# Mutating an antibody Fv against a bacterial DUF2336 protein

Target, a bacterial DUF2336 domain-containing protein (possibly one domain of it): MQNDNSDITRSLFQNIQAMNVSEKLDLARKAGKEARSILMRDTNRLVQLAVIASPKITESEVLMIAGNRQINDEVLRHISTNREWMKNYQIKLALVNNPKTPLSIALKQVPYLKQRDLSLLAKSKAVPRPITILANQRMKEIRK

Starting antibody Fv: VH: QVQLVQSGAEVKKPGSSVKVSCKASGYILKLHILHWVRQAPGQGLEWIGYIYAVFKLTEYNQKFKDKATITADESTNTAYMELSSLRSEDTAVYYCARLLSSKSYWGQGTLVTVSS VL: DIQMTQSPSTLSASVGDRVTITCSASSSRNHLHWYQQKPGKAPKLLIYTASKLQSGVPARFSGSGSGTEFTLTISSLQPDDFATYYCHQNRNLGYTFGQGTKVEVK

Structure prediction before any mutation:
């Protein structure tokens, strides 16, 4: 059964999706986390870039974006250039497990992964083969 | 169908304040940006500000930042604009409007006359 | 922050004339709209996104331009077209109107 909150949320998403790109960019800069969450689902790369570049973006939002397999790879590249975010282990791990992450960026993170996460990564069918190969090589190095 | 119905004309003395209402029907007001625009006699349209109530977001034209306060009441689906420290040059028709890229909906306007 | 300047401020014309109104923006990348307003009435949307006609607007109205320079054209002025015309931008959530162009009987 539908309720008023579910209908309101669906209507809000549709209303924001109908905005022009410039309005969406402005909303991304000015509004809070709820609006950014909706805007991140937009397929336009400029809108996604505005969300990640927002001066109000939080690290928890960055983590969610890093794990989003529908996100534009330019956004994932942007995350990888931020020193403070890249200190966060969970963000590194999310980027490596994301098939949209540019290969060179994902490969750079593999050596820093913990043994359990390397093991899971080595068996992953979701990431490119060079990543699983490097994960296996790193696992062999750690065994001693 | 979308409708915006504004409160009636007001005659005010300088230094007083006025609160104009804009009741929305046919849509949920808080889910859309609502603008306020004024037009002094014989003059053009001036944008005053907007409210995007669901996000608690308001913005004002710099000219009106210390003059206008825009609010909304979700329970009555009604927006308000309060004008403070009224002066004769604030005499104008005040409109609320829902301005979309491909559609616009305007209230009928509220004449505020400021005279001594 | 975006300033919109219309030209001319007043235009005298006769029925059948081709009328052209221009709008200049102080910065680029505007999503510009055109409104018509008659005395005592709220503005009516004519053209959105520079060149798209609103439903029910006669084909004699057209819009063009991009960036910072935009035009509204009435190909053959009709009696119903004597009105004031405003350009309006919504590049941001905040809005800016041009000062208006009054089209009046010659």

The site is mostly helical, with a loop at target M19 and N20. It offers hydrophobic side chains (I8, L12, I16, L27), neutral polar ones (N15, N20, S22) and charged ones (E23, D26, K30). Numbering is sequential along each chain, not by an antibody scheme.

All structures and binding outcomes here are computed, and none has been measured.

## 1. Light-chain L93→V

In CDR-L3, L93 rests against target E23, D26 and L27, and its backbone hydrogen-bonds to D26. Relative to the starting design, L93→V weakens the predicted association. No reliable pose emerges, but the shorter valine may not reach across this patch.

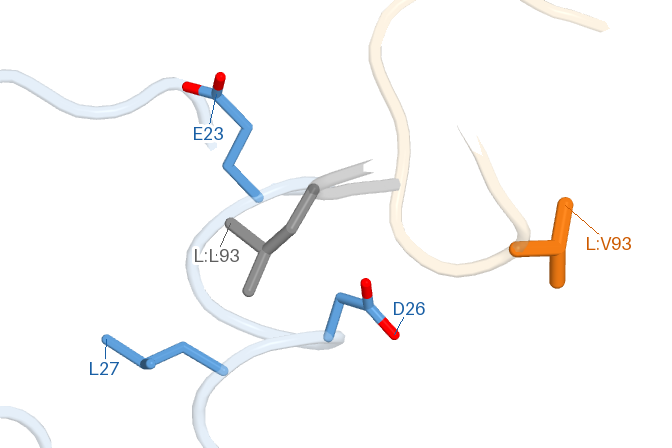
Light-chain L93→V, laid onto the earlier pose near target E23, D26 and L27, with the old side chain gray, the new one orange and the target's residues blue. In every panel, a dashed line is a polar contact in that particular model; only those that persist from model to model count as bonds in the text.

## 2. Heavy-chain Y52→L/E59→D

In CDR-H2, Y52 touches target M19 and L27, while E59 forms a salt bridge with target K30 and lies near the like-charged D26. Placed in the running best, Y52→L/E59→D seems very unfavorable to predicted binding. The model cannot settle on a complex. Losing the ring or shortening the acid could each be responsible.

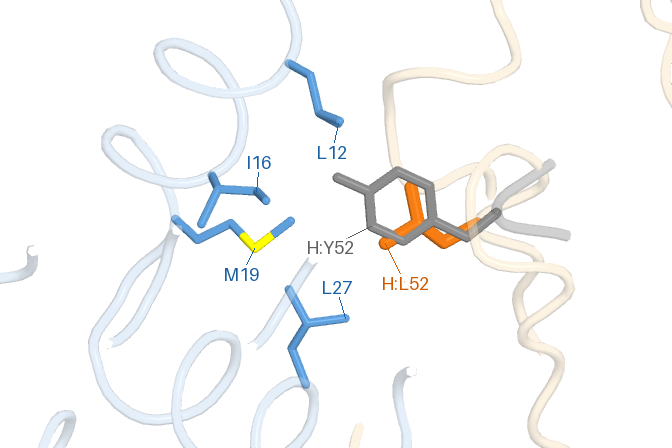
Heavy-chain Y52→L with target L12, I16, M19 and L27.

## 3. Light-chain H31→Y

The mutation H31→Y replaces a CDR-L1 histidine that touches target N20 and hydrogen-bonds to S22. The predicted outcome is an improvement, and this becomes the running best. Tyrosine keeps the N20 contact without the S22 bond, so its larger ring may simply cover the loop better.

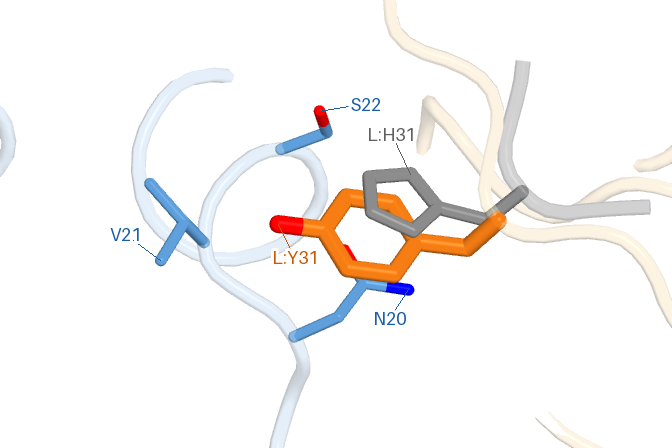
Light-chain H31→Y with target N20, V21 and S22.

## 4. Heavy-chain Y52→F

Y52 lies against target M19 and L27. Relative to the running best, Y52→F strengthens the predicted association and is carried forward. Phenylalanine keeps L27 but not M19, and heavy-chain E59 now also leans on target K30. A ring without a hydroxyl probably suits these hydrophobic surroundings.

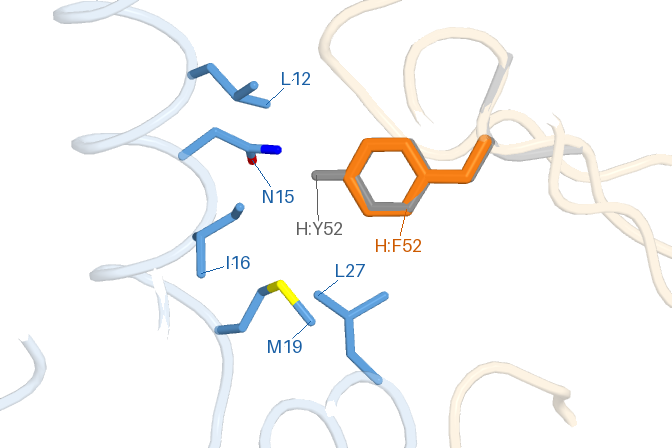
Heavy-chain Y52→F with target L12, N15, I16, M19 and L27.

## 5. Heavy-chain H32→Q

In CDR-H1, H32 both touches and hydrogen-bonds to target N15. In the running best, H32→Q appears unfavorable to modelled binding. Glutamine makes the same kinds of contact, so these do not explain the decline. Its greater flexibility may be a cost.

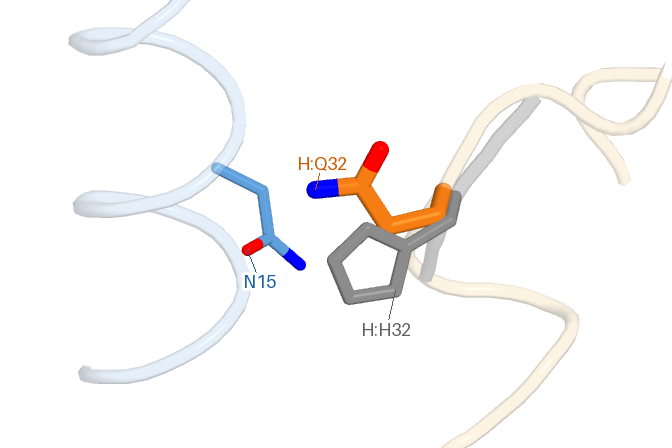
Heavy-chain H32→Q with target N15.

## 6. Heavy-chain F55→Y / light-chain R91→I

Heavy-chain F55 nestles among target L12, I16, L27, E34 and A35, whereas light-chain R91 only grazes target S22 and E23. With both mutations, predicted binding declines sharply, and no dependable pose remains. A hydroxyl may fit poorly in the largely hydrophobic pocket, although the isoleucine could also be at fault.

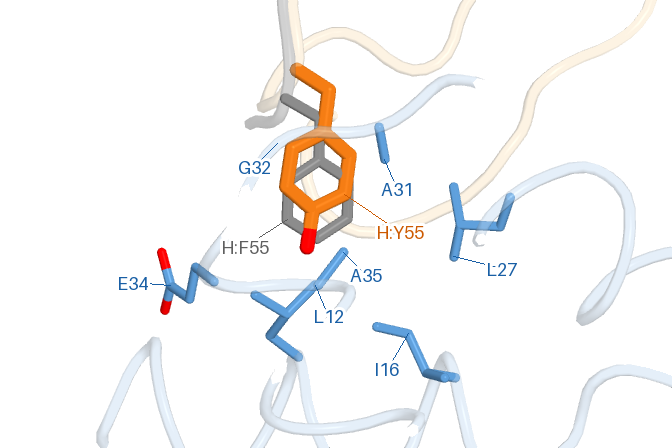
Heavy-chain F55→Y with nearby target residues, including L12, I16, L27, E34 and A35.

## 7. Heavy-chain L57→W

L57, in CDR-H2, lies against target K30. Relative to the running best, L57→W greatly weakens the predicted association. The complex can no longer be modelled with confidence. Leucine suits the hydrocarbon stem of a lysine, and tryptophan may be too bulky for the space.

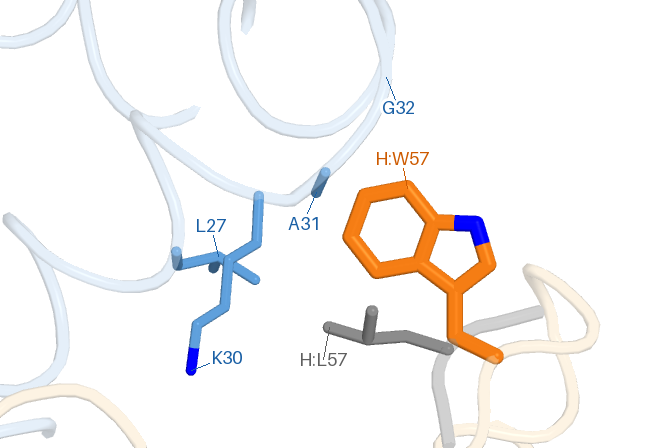
Heavy-chain L57→W, laid onto the earlier pose near target L27, K30, A31 and G32.

## 8. Heavy-chain H32→V / light-chain L93→H

Heavy-chain H32 hydrogen-bonds to target N15, and light-chain L93 spans target E23, D26 and L27. Together, the mutations look highly unfavorable to predicted binding.

Valine touches N15 without bonding to it, and the new histidine has no stable target contact. The pose shifts: light-chain N90 trades its bond to target E23 for one to N20, light-chain Y95 bonds to E23, and light-chain R91 meets target S22. These gains apparently cannot compensate, and either mutation could drive the loss.

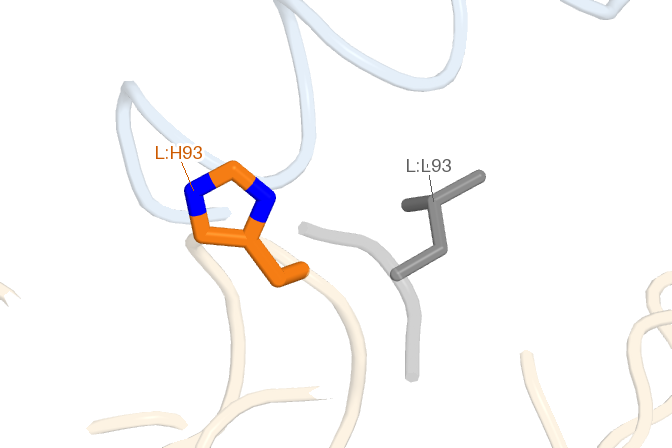
Light-chain L93→H, with the old binder laid onto the new pose and no target residue close enough to draw.

## 9. Light-chain N90→D

The mutation N90→D alters a CDR-L3 residue that hydrogen-bonds to target E23. The computed outcome is a steep decline in binding. Aspartate bonds to target N20 but sits close to E23. Replacing a hydrogen-bond donor with a negative charge beside a glutamate probably causes repulsion.

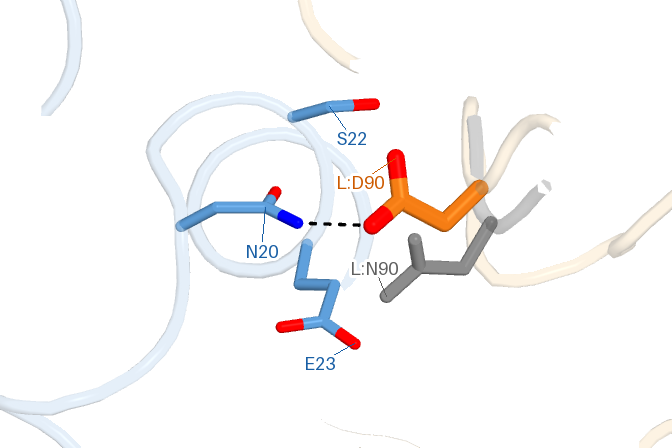
Light-chain N90→D with target N20, S22 and E23.

## 10. Heavy-chain F52→Y / light-chain N90→L

Heavy-chain F52 touches target L27, and light-chain N90 bonds to target E23. Relative to the running best, this pair severely weakens the predicted association, leaving no trustworthy pose. The sequence differs from variant 3 only by N90→L, which implicates the leucine beyond any cost of restoring tyrosine. Like aspartate, leucine has no side-chain donor to offer E23.

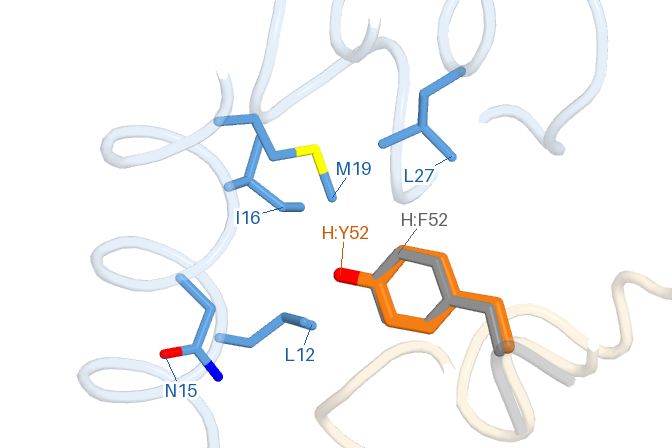
Heavy-chain F52→Y with target L12, N15, I16, M19 and L27.

## 11. Heavy-chain L57→R / light-chain R29→K

Heavy-chain L57 rests on target K30, while light-chain R29 has no lasting target contact. In the running best, the two mutations seem strongly unfavorable to predicted binding. No convincing pose is found. Arginine would bring both bulk and positive charge next to K30, a plausible cause, though it is not tested alone.

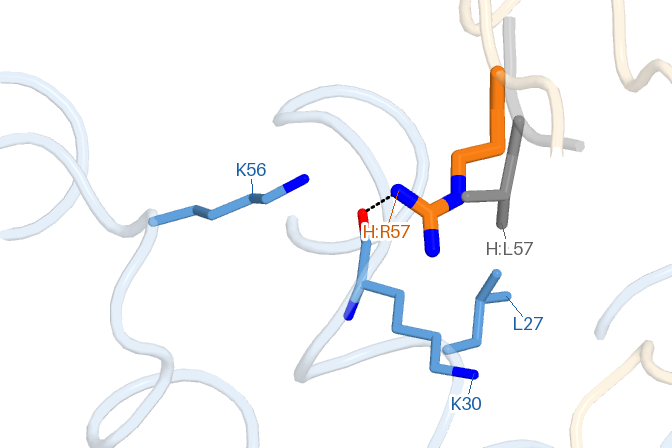
Heavy-chain L57→R with target L27, K30 and K56.

## 12. Light-chain R91→H/N92→S

The mutations R91→H/N92→S change adjacent CDR-L3 residues: R91 brushes target S22 and E23, and N92 touches target D26. The predicted outcome is an improvement, giving a new running best. Histidine grazes S22, serine keeps the D26 contact, and light-chain N90 gains a hydrogen bond to target N20. Smaller side chains may let the loop settle closer, but neither can be credited separately.

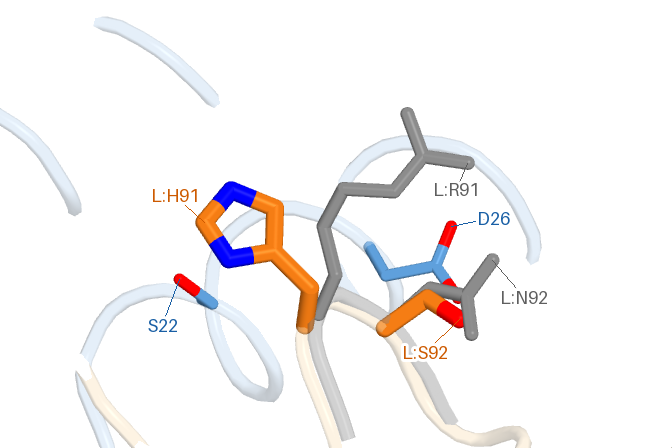
Light-chain R91→H/N92→S with target S22 and D26.

## 13. Light-chain G94→L/Y95→W

G94 makes no consistent target contact, and Y95 only skims target E23. Relative to the running best, G94→L/Y95→W strengthens the predicted association, and both are kept.

Leucine lightly touches target D26 and K30, while tryptophan has no persistent target contact. Elsewhere, heavy-chain L100 in CDR-H3 now meets target N15, A18 and M19, and light-chain N90 loses some close contact with E23. The benefit may be indirect, with the bulkier pair repositioning neighboring loops.

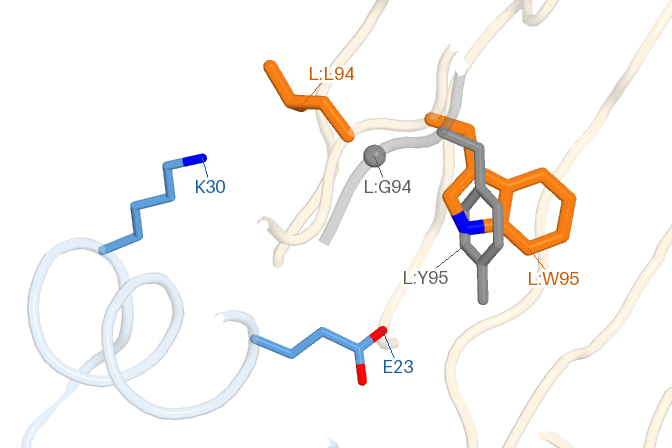
Light-chain G94→L/Y95→W with target E23 and K30.

## 14. Light-chain S92→R

S92 sits against target D26. Placed in the running best, S92→R appears unfavorable to predicted binding. Arginine retains that contact and adds a backbone hydrogen bond to target S22, but it approaches the target's positively charged R29. Light-chain N90 loses its backbone bond to target N20, and light-chain H91 loses its hold on S22. Repulsion and a disturbed loop probably outweigh the gain.

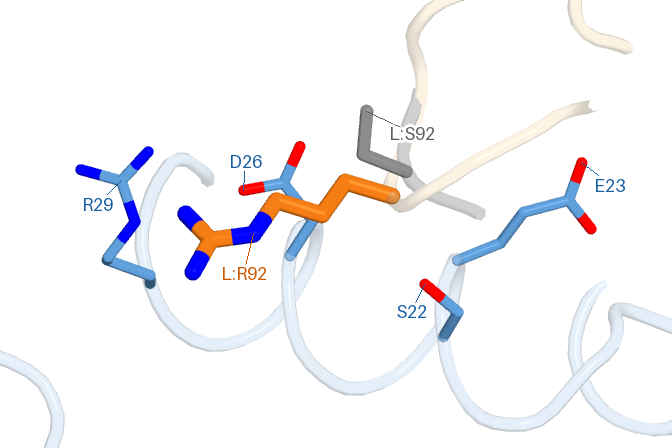
Light-chain S92→R with target S22, E23, D26 and R29.

## 15. Light-chain Y31→F/L94→V

Y31 by now covers target N20 and S22 and hydrogen-bonds to the V21 backbone, while L94 grazes target D26 and K30. With Y31→F/L94→V, the predicted outcome is essentially no change, and the running best stays. Phenylalanine touches N20, V21 and S22, and valine makes the same light contacts as leucine. The ring may matter more than its hydroxyl, unless the two mutations offset each other.

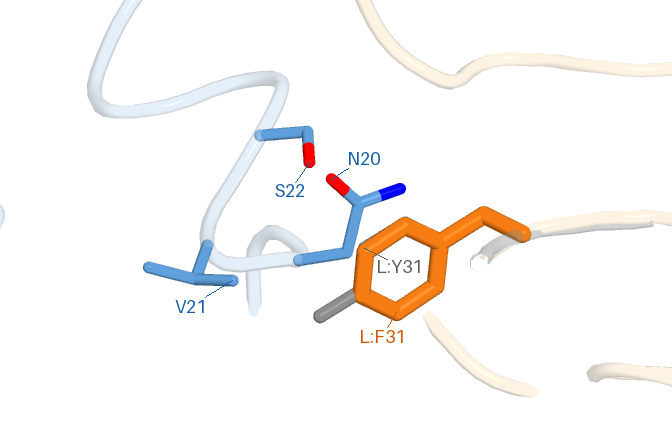
Light-chain Y31→F with target N20, V21 and S22.

## The resulting design

The best design overall is variant 13: VH: QVQLVQSGAEVKKPGSSVKVSCKASGYILKLHILHWVRQAPGQGLEWIGYIFAVFKLTEYNQKFKDKATITADESTNTAYMELSSLRSEDTAVYYCARLLSSKSYWGQGTLVTVSS VL: DIQMTQSPSTLSASVGDRVTITCSASSSRNYLHWYQQKPGKAPKLLIYTASKLQSGVPARFSGSGSGTEFTLTISSLQPDDFATYYCHQNHSLLWTFGQGTKVEVK

It carries heavy-chain Y52→F and light-chain H31→Y/R91→H/N92→S/G94→L/Y95→W. Its modelled interface is confident, and its predicted binding is far better than that of the starting design.

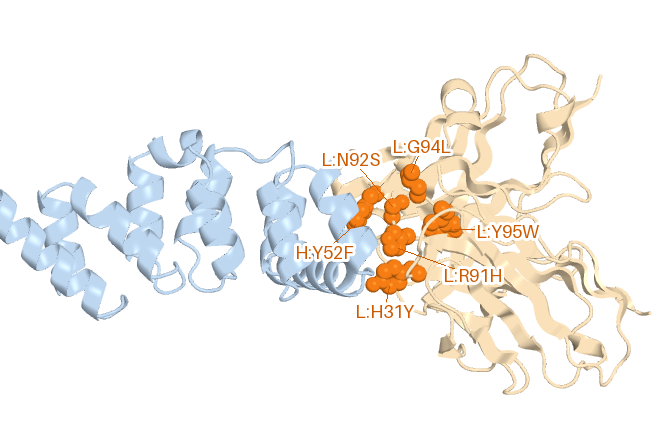
The final complex, with the target pale blue, the binder pale orange and side chains that differ from the start as orange spheres.

## What this target wants

The predictions favor hydrophobic side chains over target I8, L12, I16 and L27, supplied by heavy-chain L31, F52, V54 and F55, with heavy-chain L100 covering target A18 and M19. They also favor histidine at heavy-chain 32 for target N15, and heavy-chain L57 and E59 beside target K30.

On the light chain, they favor a large aromatic ring at 31 over target N20, a neutral hydrogen-bond donor at 90 for target E23, and leucine at 93 across target E23, D26 and L27. Light-chain H91 with S92, and L94 with W95, are supported only as pairs.

The predictions argue against like charges near target E23 or R29, bulky replacements for heavy-chain L57, a hydroxyl on the ring at heavy-chain 52, and shortening light-chain L93. An added hydrogen bond does not by itself improve predicted binding when the surrounding charge or fit is poor.